The target was a transcriptional regulator of the MarR family from Eubacteriales, possibly a single domain of the full protein.

Target sequence: MIQQYTDKPQPQAQEVTVTKEQKPGAQTVSAHFLKFTIRFFTLAKSQYQQQNVVKANTLAFNALMRLNELSGRNLTMSELADQLDITKQQLTKLVNDLEEKELVQRTHDSQNRRQVYITITDQGARMLADLKQSMLNSTLKALSGYTEEELAQLDHCLTNLSHLLEKFNTET

Starting binder, a 72-residue minibinder: MRKMTFKDLLLFIYLIFQFGFEIDDDWSKEEKEEILEEARNYAYNYFKKRGIKISPLAIEWYNQFREDLLNQ

A model of the two together, with the target as the first chain:
């Protein structure tokens, strides 16, 4: 039995999508990351926008976070301005606003110099805890539409991103 | 003045974000422009004081961020 074969051209379907891929360089990755930051900001703002005395992720929020993390220690005005990378004048306005809202208080060492310390109040700590819980609840609600497989994929991506970004902290 | 590193760019973005999160959606365009201008000046001065030149990429990023916020 003799078989014959045909010289017909083969279709070149699916390969078009594969042949153009190259490893991205630093400039391409930087562009994608920067676009992601704007998208992340928009998403975060829409998810965490609430009627609160202090809004999440603002300078005021960061100040309260720093003061709350130092339980048992007080910061001077100069130390807090340094940690927030703002001027003394900007800090004075911020602290005045937070004190008016009863979230922080100024204390003086009556026995020493004119050192002024800033501390978070009980009301400030409670407001901060409530805000953090509200942010968590909003995140959980946003994720409630994900399947188990999608959550696993997202967690893997976040873990890998966190590891890759650690190099920023080891370079000066 | 030295060039911005990628770490510097991330800090630039963070400094701008702190002002952006203050914005209420119902603010006028003028109110939004005012705080965005304050954010830009703060971040530019932060790096200028440290001898760091603001890169074209940071400028482009800020302009896109500003446009997105003002046209919501």
């Amino acid at each position: 039995m003799i078989q014959q074969y045909t010289d017909k051209p083969q279709p070149q379907a699916q390969e078009v999508t594969v042949t153009k891929e190259q490893k991205p360089g630093a400039q391409t990755v930087s562009a994608h990351f920067l676009k992601f930051t704007i998208r992340f900001f928009t998403l975060a703002k829409s998810q965490y926008q609430q009627q609160n005395v202090v809004k999440a992720n603002t300078l005021a929020f960061n100040a309260l976070m720093r003061l709350n993390e130092l339980s048992g220690r007080n910061l001077t005005m100069s130390e807090l301005a340094d940690q927030l990378d703002i001027t003394k004048q900007q800090l004075t306005k911020l602290v005045n606003d937070l004190e008016e809202k009863e979230l922080v208080q100024r204390t003086h060492d009556s026995q020493n110099r004119r050192q002024v310390y800033i501390t978070i109040t009980d009301q400030g700590a409670r407001m901060l805890a409530d805000l953090k819980q509200s942010m968590l609840n909003s995140t959980l609600k946003a994720l409630s539409g994900y399947t188990e497989e999608e959550l696993a994929q997202l967690d893997h991506c976040l873990t890998n991103l966190s590891h890759l970004l650690e190099k920023f902290n080891t370079e000066t | 003045m030295r060039k911005m590193t990628f770490k510097d760019l991330l800090l630039f973005i963070y400094l701008i974000f702190q002002f952006g999160f203050e914005i209420d959606d119902d603010w006028s365009k003028e109110e939004k422009e005012e705080i965005l201008e304050e954010a830009r000046n703060y971040a530019y001065n932060y790096f200028k004081k440290r001898g760091i030149k603001i890169s074209p990429l940071a400028i482009e990023w800020y302009n896109q961020f500003r446009e997105d916020l003002l046209n919501q």

The site was largely helical. It comprised a mostly hydrophobic surface around target F33, L34, I38 and F41, and more polar ground around target K45, K55, N62 and D85. The binder approached it with three helices and the loop following the first. All structures and effects were computed, and none was measured by experiment. Each design was built on, and compared with, the best one so far, called the reference.

With Q18Y, D24A, D25N and Y46F, predicted engagement with the target faded sharply. In the reference, binder Q18 hydrogen-bonded to target N62, binder D24 and D25 formed salt bridges with target K55 and K45, and binder Y46 lay against target D85. The variant could not be placed reliably. Removing two acids facing lysines was a plausible cost, but the edits were not separated.

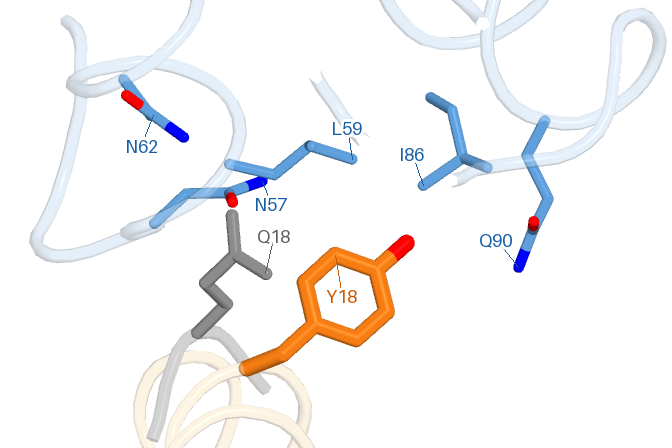
Q18Y near target L59, N62 and I86, with the old side chain in gray, the new one in orange and target residues in blue. These views use one predicted model apiece and draw its polar contacts as dashes; the text counts only contacts that most of the models share.

The next design combined L9F, Q18I, D24N and F65L, and its predicted affinity was far lower. Binder L9 had contacted target L34, and binder F65 had covered target I38 and F41. No dependable pose emerged. Isoleucine could not reproduce the side-chain hydrogen bond of binder Q18, and asparagine lacked the charge of binder D24, though either hydrophobic edit may also have contributed.

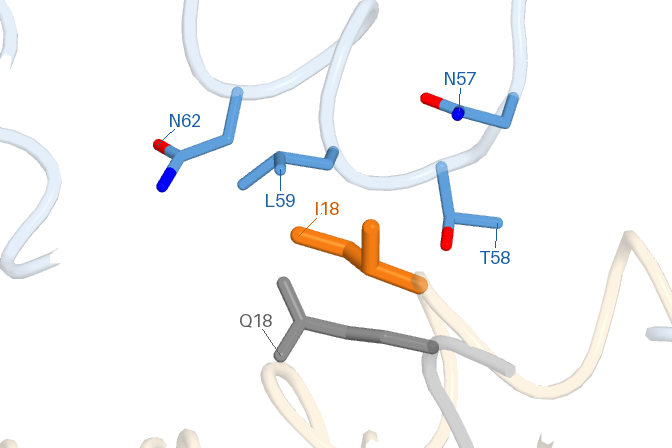
Q18I beside target N57, T58, L59 and N62.

Edited by Y14L, R50K, W61Y and L69V, the binder was expected to bind much less strongly. Binder Y14 had hydrogen-bonded to target N62, and binder R50 had paired with target D85. In helix 3, W61 had touched target L34 and I38 and hydrogen-bonded to target T37, while L69 met target F41. The new arrangement was uncertain, leaving smaller side chains and the lost hydroxyl of binder Y14 as possible explanations.

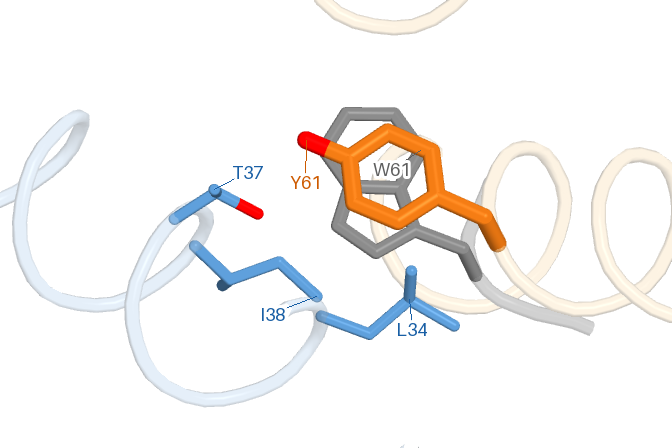
W61Y beside target L34, T37 and I38.

For Q18E with D25S, the prediction was a steep decline from the reference, with no trustworthy placement. Glutamate kept the shape of binder Q18 but could no longer donate a hydrogen bond to target N62. Serine removed the loop charge that had faced target K45. Either change could have been responsible.

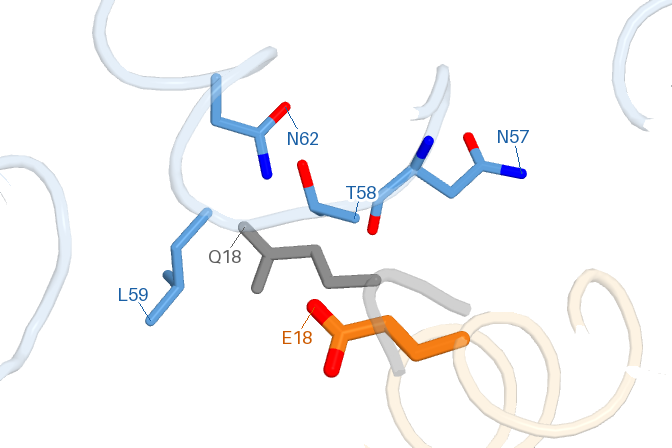
Q18E near target T58, L59 and N62.

The modelled effect of D68H and Q72T on binding was favorable. Binder H68 kept the contact that aspartate had made with target I38 and added a hydrogen bond to target T42. A ring with polar nitrogens plausibly suited this boundary between hydrophobic and polar surface. Binder position 72 made no stable contact in either form, suggesting that histidine mattered more, although it was not tested alone. Elsewhere, binder Q18 gained packing against target L59, and binder Q64 drew back from target I38. This design became the reference.

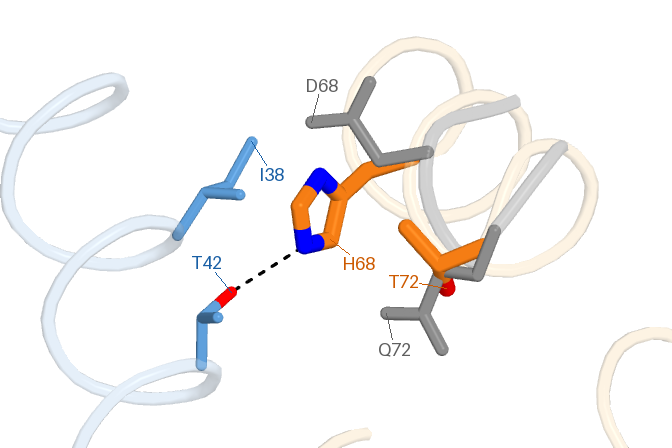
D68H and Q72T, shown with target I38 and T42.

H68S together with L69H was predicted to be detrimental to affinity. The short serine only grazed target I38 and lost the hydrogen bond to target T42, consistent with a useful role for binder H68. Binder H69 still met target F41, but with a more polar side chain than leucine. A new backbone hydrogen bond from binder G20 to target K45 apparently did not compensate, and the reference was retained.

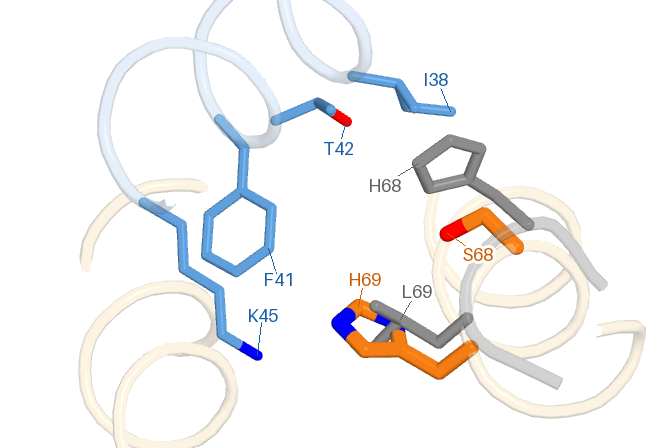
H68S and L69H among target I38, F41, T42 and K45.

With L15K, Y42N, E60R and Q64M, predicted engagement intensified. Binder position 15, previously without a lasting contact, now hydrogen-bonded through lysine to the backbone of target D85. Binder N42 exchanged the tyrosine's packing against target I86 for a hydrogen bond to target Q90. In helix 3, M64 settled onto target L34 and I38, a hydrophobic patch that glutamine had only skimmed, while R60 merely brushed target L34. Binder L10 also picked up contact with target F168, and binder Q18 lost its hydrogen bond to target N62. A better match of polarity on both surfaces may have explained the gain. All four edits were carried forward.

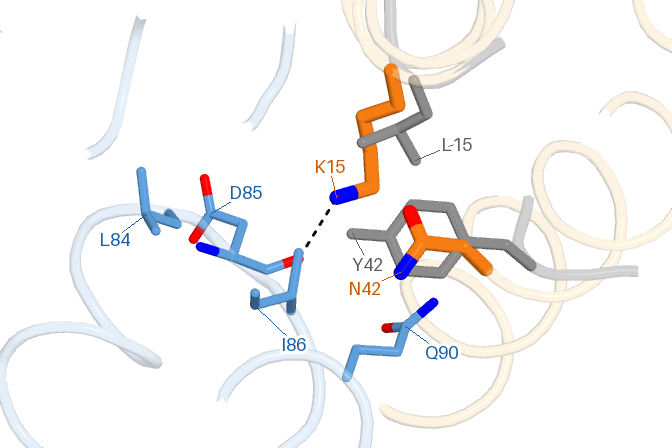
Y42N and L15K near target L84, D85, I86 and Q90.

Relative to this reference, I13F, Y14L, G20F and E22W greatly lowered modelled affinity. Binder I13 had rested on target T37, and binder G20 lay just within reach of target F41 and K45. Binder E22 had contacted target T58 and made a backbone hydrogen bond to target K55. No reliable complex was obtained. The added aromatic rings may have crowded helix 1 against the target, and Y14L again removed a partner for target N62.

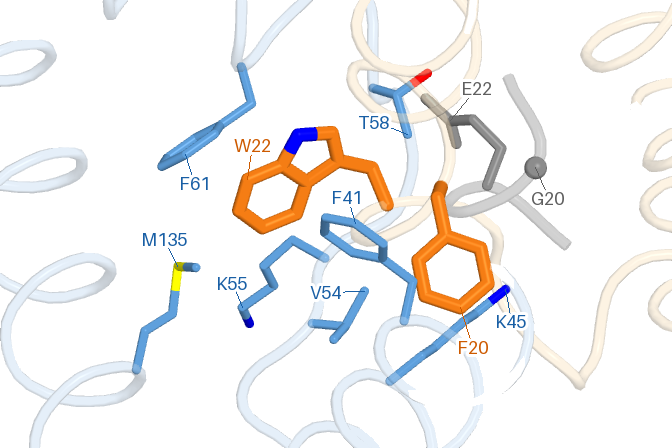
E22W and G20F near target F41, K45, K55 and T58.

A binder carrying F21V and D24G was predicted to bind far less strongly. The ring of binder F21 had spanned target F41, A44, K45 and N57, whereas valine reached only target F41 and T58. Glycine gave up the salt bridge to target K55. Binder Y14 and E22 also lost their hydrogen bonds, and binder Y46 left target D85, suggesting that the disturbance spread beyond the edited positions.

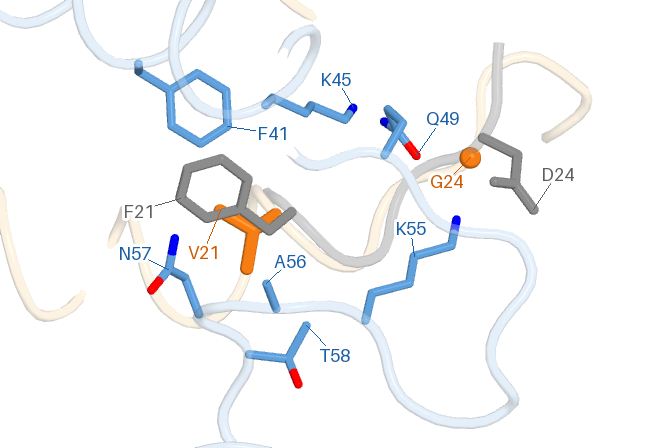
F21V and D24G with target F41, K45, K55, N57 and T58.

The combination of F6I, Q18L, F21H and R60M gave a large computed decline. Binder I6 kept target F168 but lost target F33, and binder L18 shifted from target L59 to T58. Binder H21 retained much of the phenylalanine's footprint but no longer reached target A44. Binder position 60 stayed marginal. Less complete hydrophobic coverage at binder positions 6 and 21 was a reasonable, unisolated explanation.

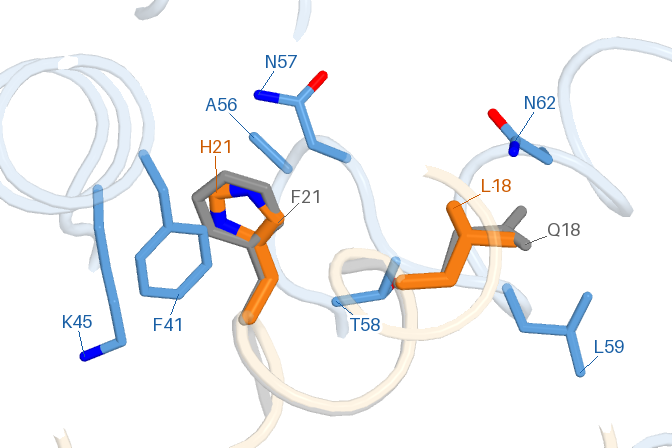
F21H and Q18L near target F41, K45, N57, T58 and L59.

The predicted effect of L9F, F21E, E22D and I23P was strongly detrimental, and the binder's position could not be established. Binder L9 no longer had a consistent target contact in the reference, so the other edits offered likelier causes. Glutamate put a charge where binder F21 had packed, and aspartate shortened the side chain beside target T58. Proline restricted the loop where the backbone of binder I23 had hydrogen-bonded to target K45.

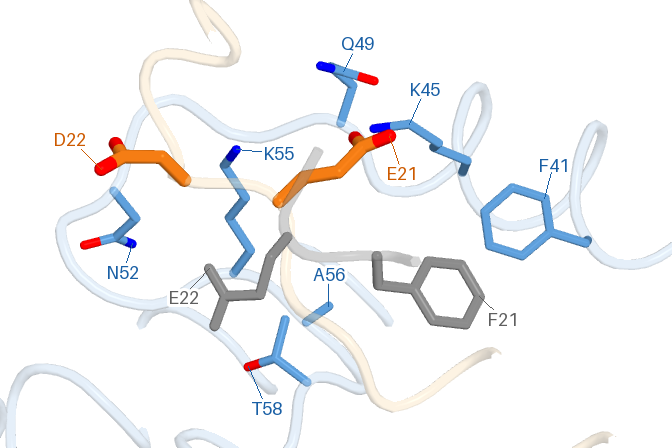
F21E and E22D, laid onto the earlier design's pose, near target F41, K45, K55 and T58.

For D24Y and E38D, the expected effect on affinity was a large loss. Binder Y24 lay against target K55 but could not replace the salt bridge. Binder position 38, in helix 2, only grazed target Q90 with either acid. Binder E22 lost its backbone hydrogen bond to target K55, and binder L10 lost target F168. Every replacement of binder D24 had removed its charge and accompanied a steep decline, suggesting that the ion pair helped hold the loop, although none was tested alone.

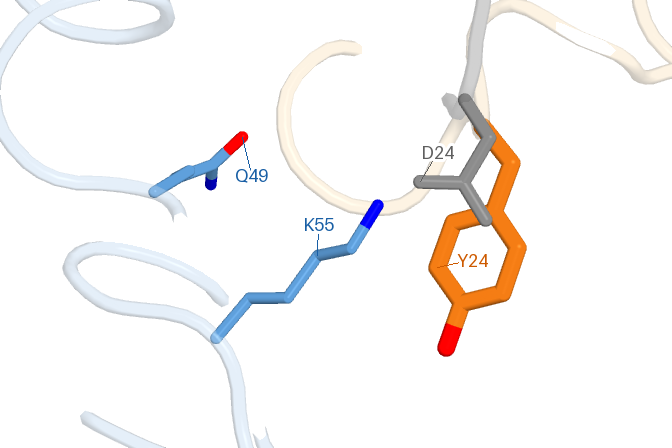
D24Y beside target Q49 and K55.

With E22G, N42L, Y46Q and L57F, modelled engagement fell away markedly, and no credible pose remained. Glycine removed the side chain against target T58 and may have loosened the end of helix 1. Leucine could not preserve the hydrogen bond from binder N42 to target Q90, and glutamine removed the ring beside target D85. Phenylalanine added bulk where binder L57 had met target L34. Their separate contributions were unresolved.

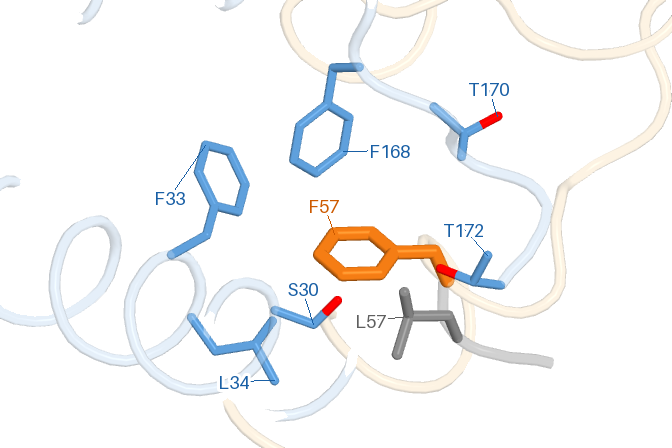
L57F near target S30, F33, L34 and F168.

N42T and Y46H, both in helix 2, raised predicted affinity above the reference. Binder T42 preserved the hydrogen bond to target Q90. Binder H46 packed against target D85, as tyrosine had, and also hydrogen-bonded to it. Binder K15 now packed against the same aspartate and formed a salt bridge with it, while binder Q18 recovered its hydrogen bond to target N62. Compact polar side chains may have allowed a closer fit around this acidic residue. Both edits were kept.

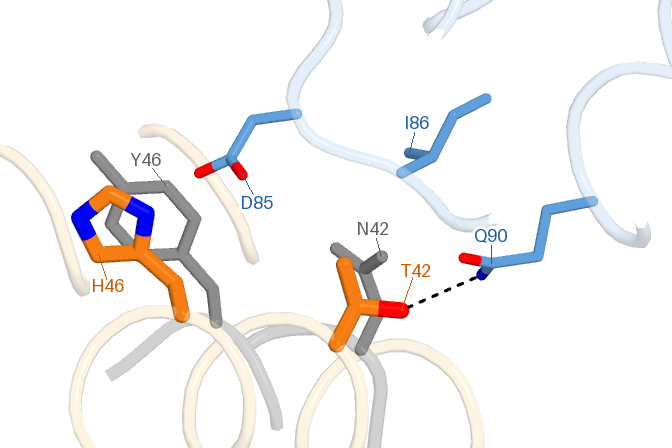
N42T and Y46H facing target D85, I86 and Q90.

Edited by F19Y and T72Q, the binder was expected to bind about as strongly as the reference. Binder Y19 kept the phenylalanine's packing against target L59 and added a hydrogen bond to target Q90, while binder position 72 remained without a stable contact. The contacts did not explain why the extra bond brought no clear benefit. Neither edit was adopted.

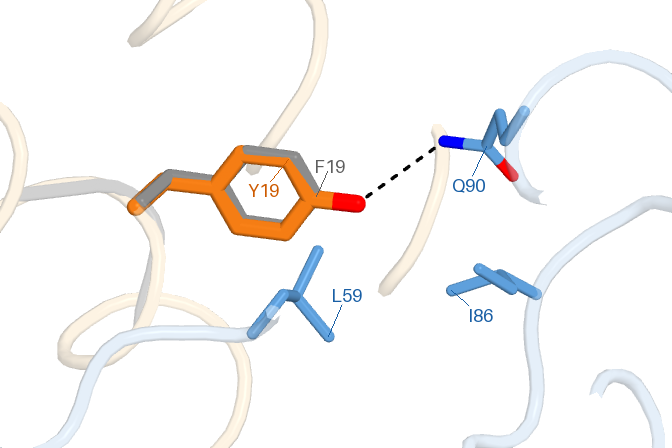
F19Y near target L59, I86 and Q90.

The best design overall carried L15K, Y42T, Y46H, E60R, Q64M, D68H and Q72T relative to the start. Its predicted binding was far better than that of the starting binder, and its interface was modelled with confidence.

Final sequence: MRKMTFKDLLLFIYKIFQFGFEIDDDWSKEEKEEILEEARNTAYNHFKKRGIKISPLAIRWYNMFREHLLNT

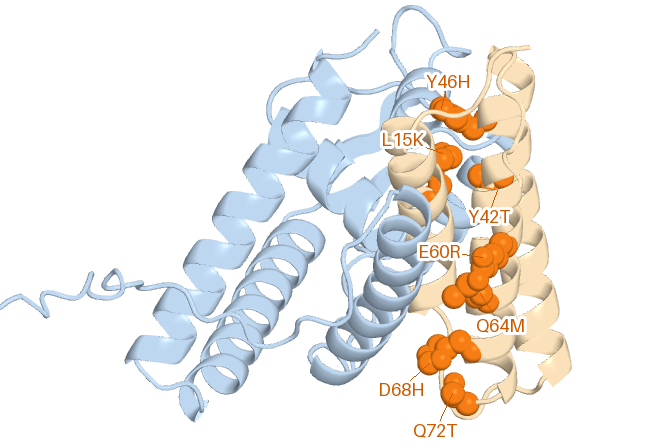
The whole final complex, with the target in pale blue, the binder in pale orange and side chains that differ from the start as orange spheres.

The predictions favored broad hydrophobic coverage of target F33, L34, I38 and F41. Binder F6, L10, F17 and F21 supplied it from helix 1, and L57, W61, M64, F65 and L69 from helix 3, with binder H68 bridging target I38 and T42. On the polar side, they favored an acid at binder position 24 for target K55, and binder Y14 and Q18 for target N62. Target D85 was best served by lysine at binder position 15 and histidine at 46, and target Q90 by a small hydrogen-bonding side chain at binder position 42, joined by binder E38. Although these edits were only tested in combination, the predictions argued against shrinking or charging binder F21, neutralizing binder D24, replacing binder Y14, Q18 or E22, and crowding helix 1 with additional aromatic rings.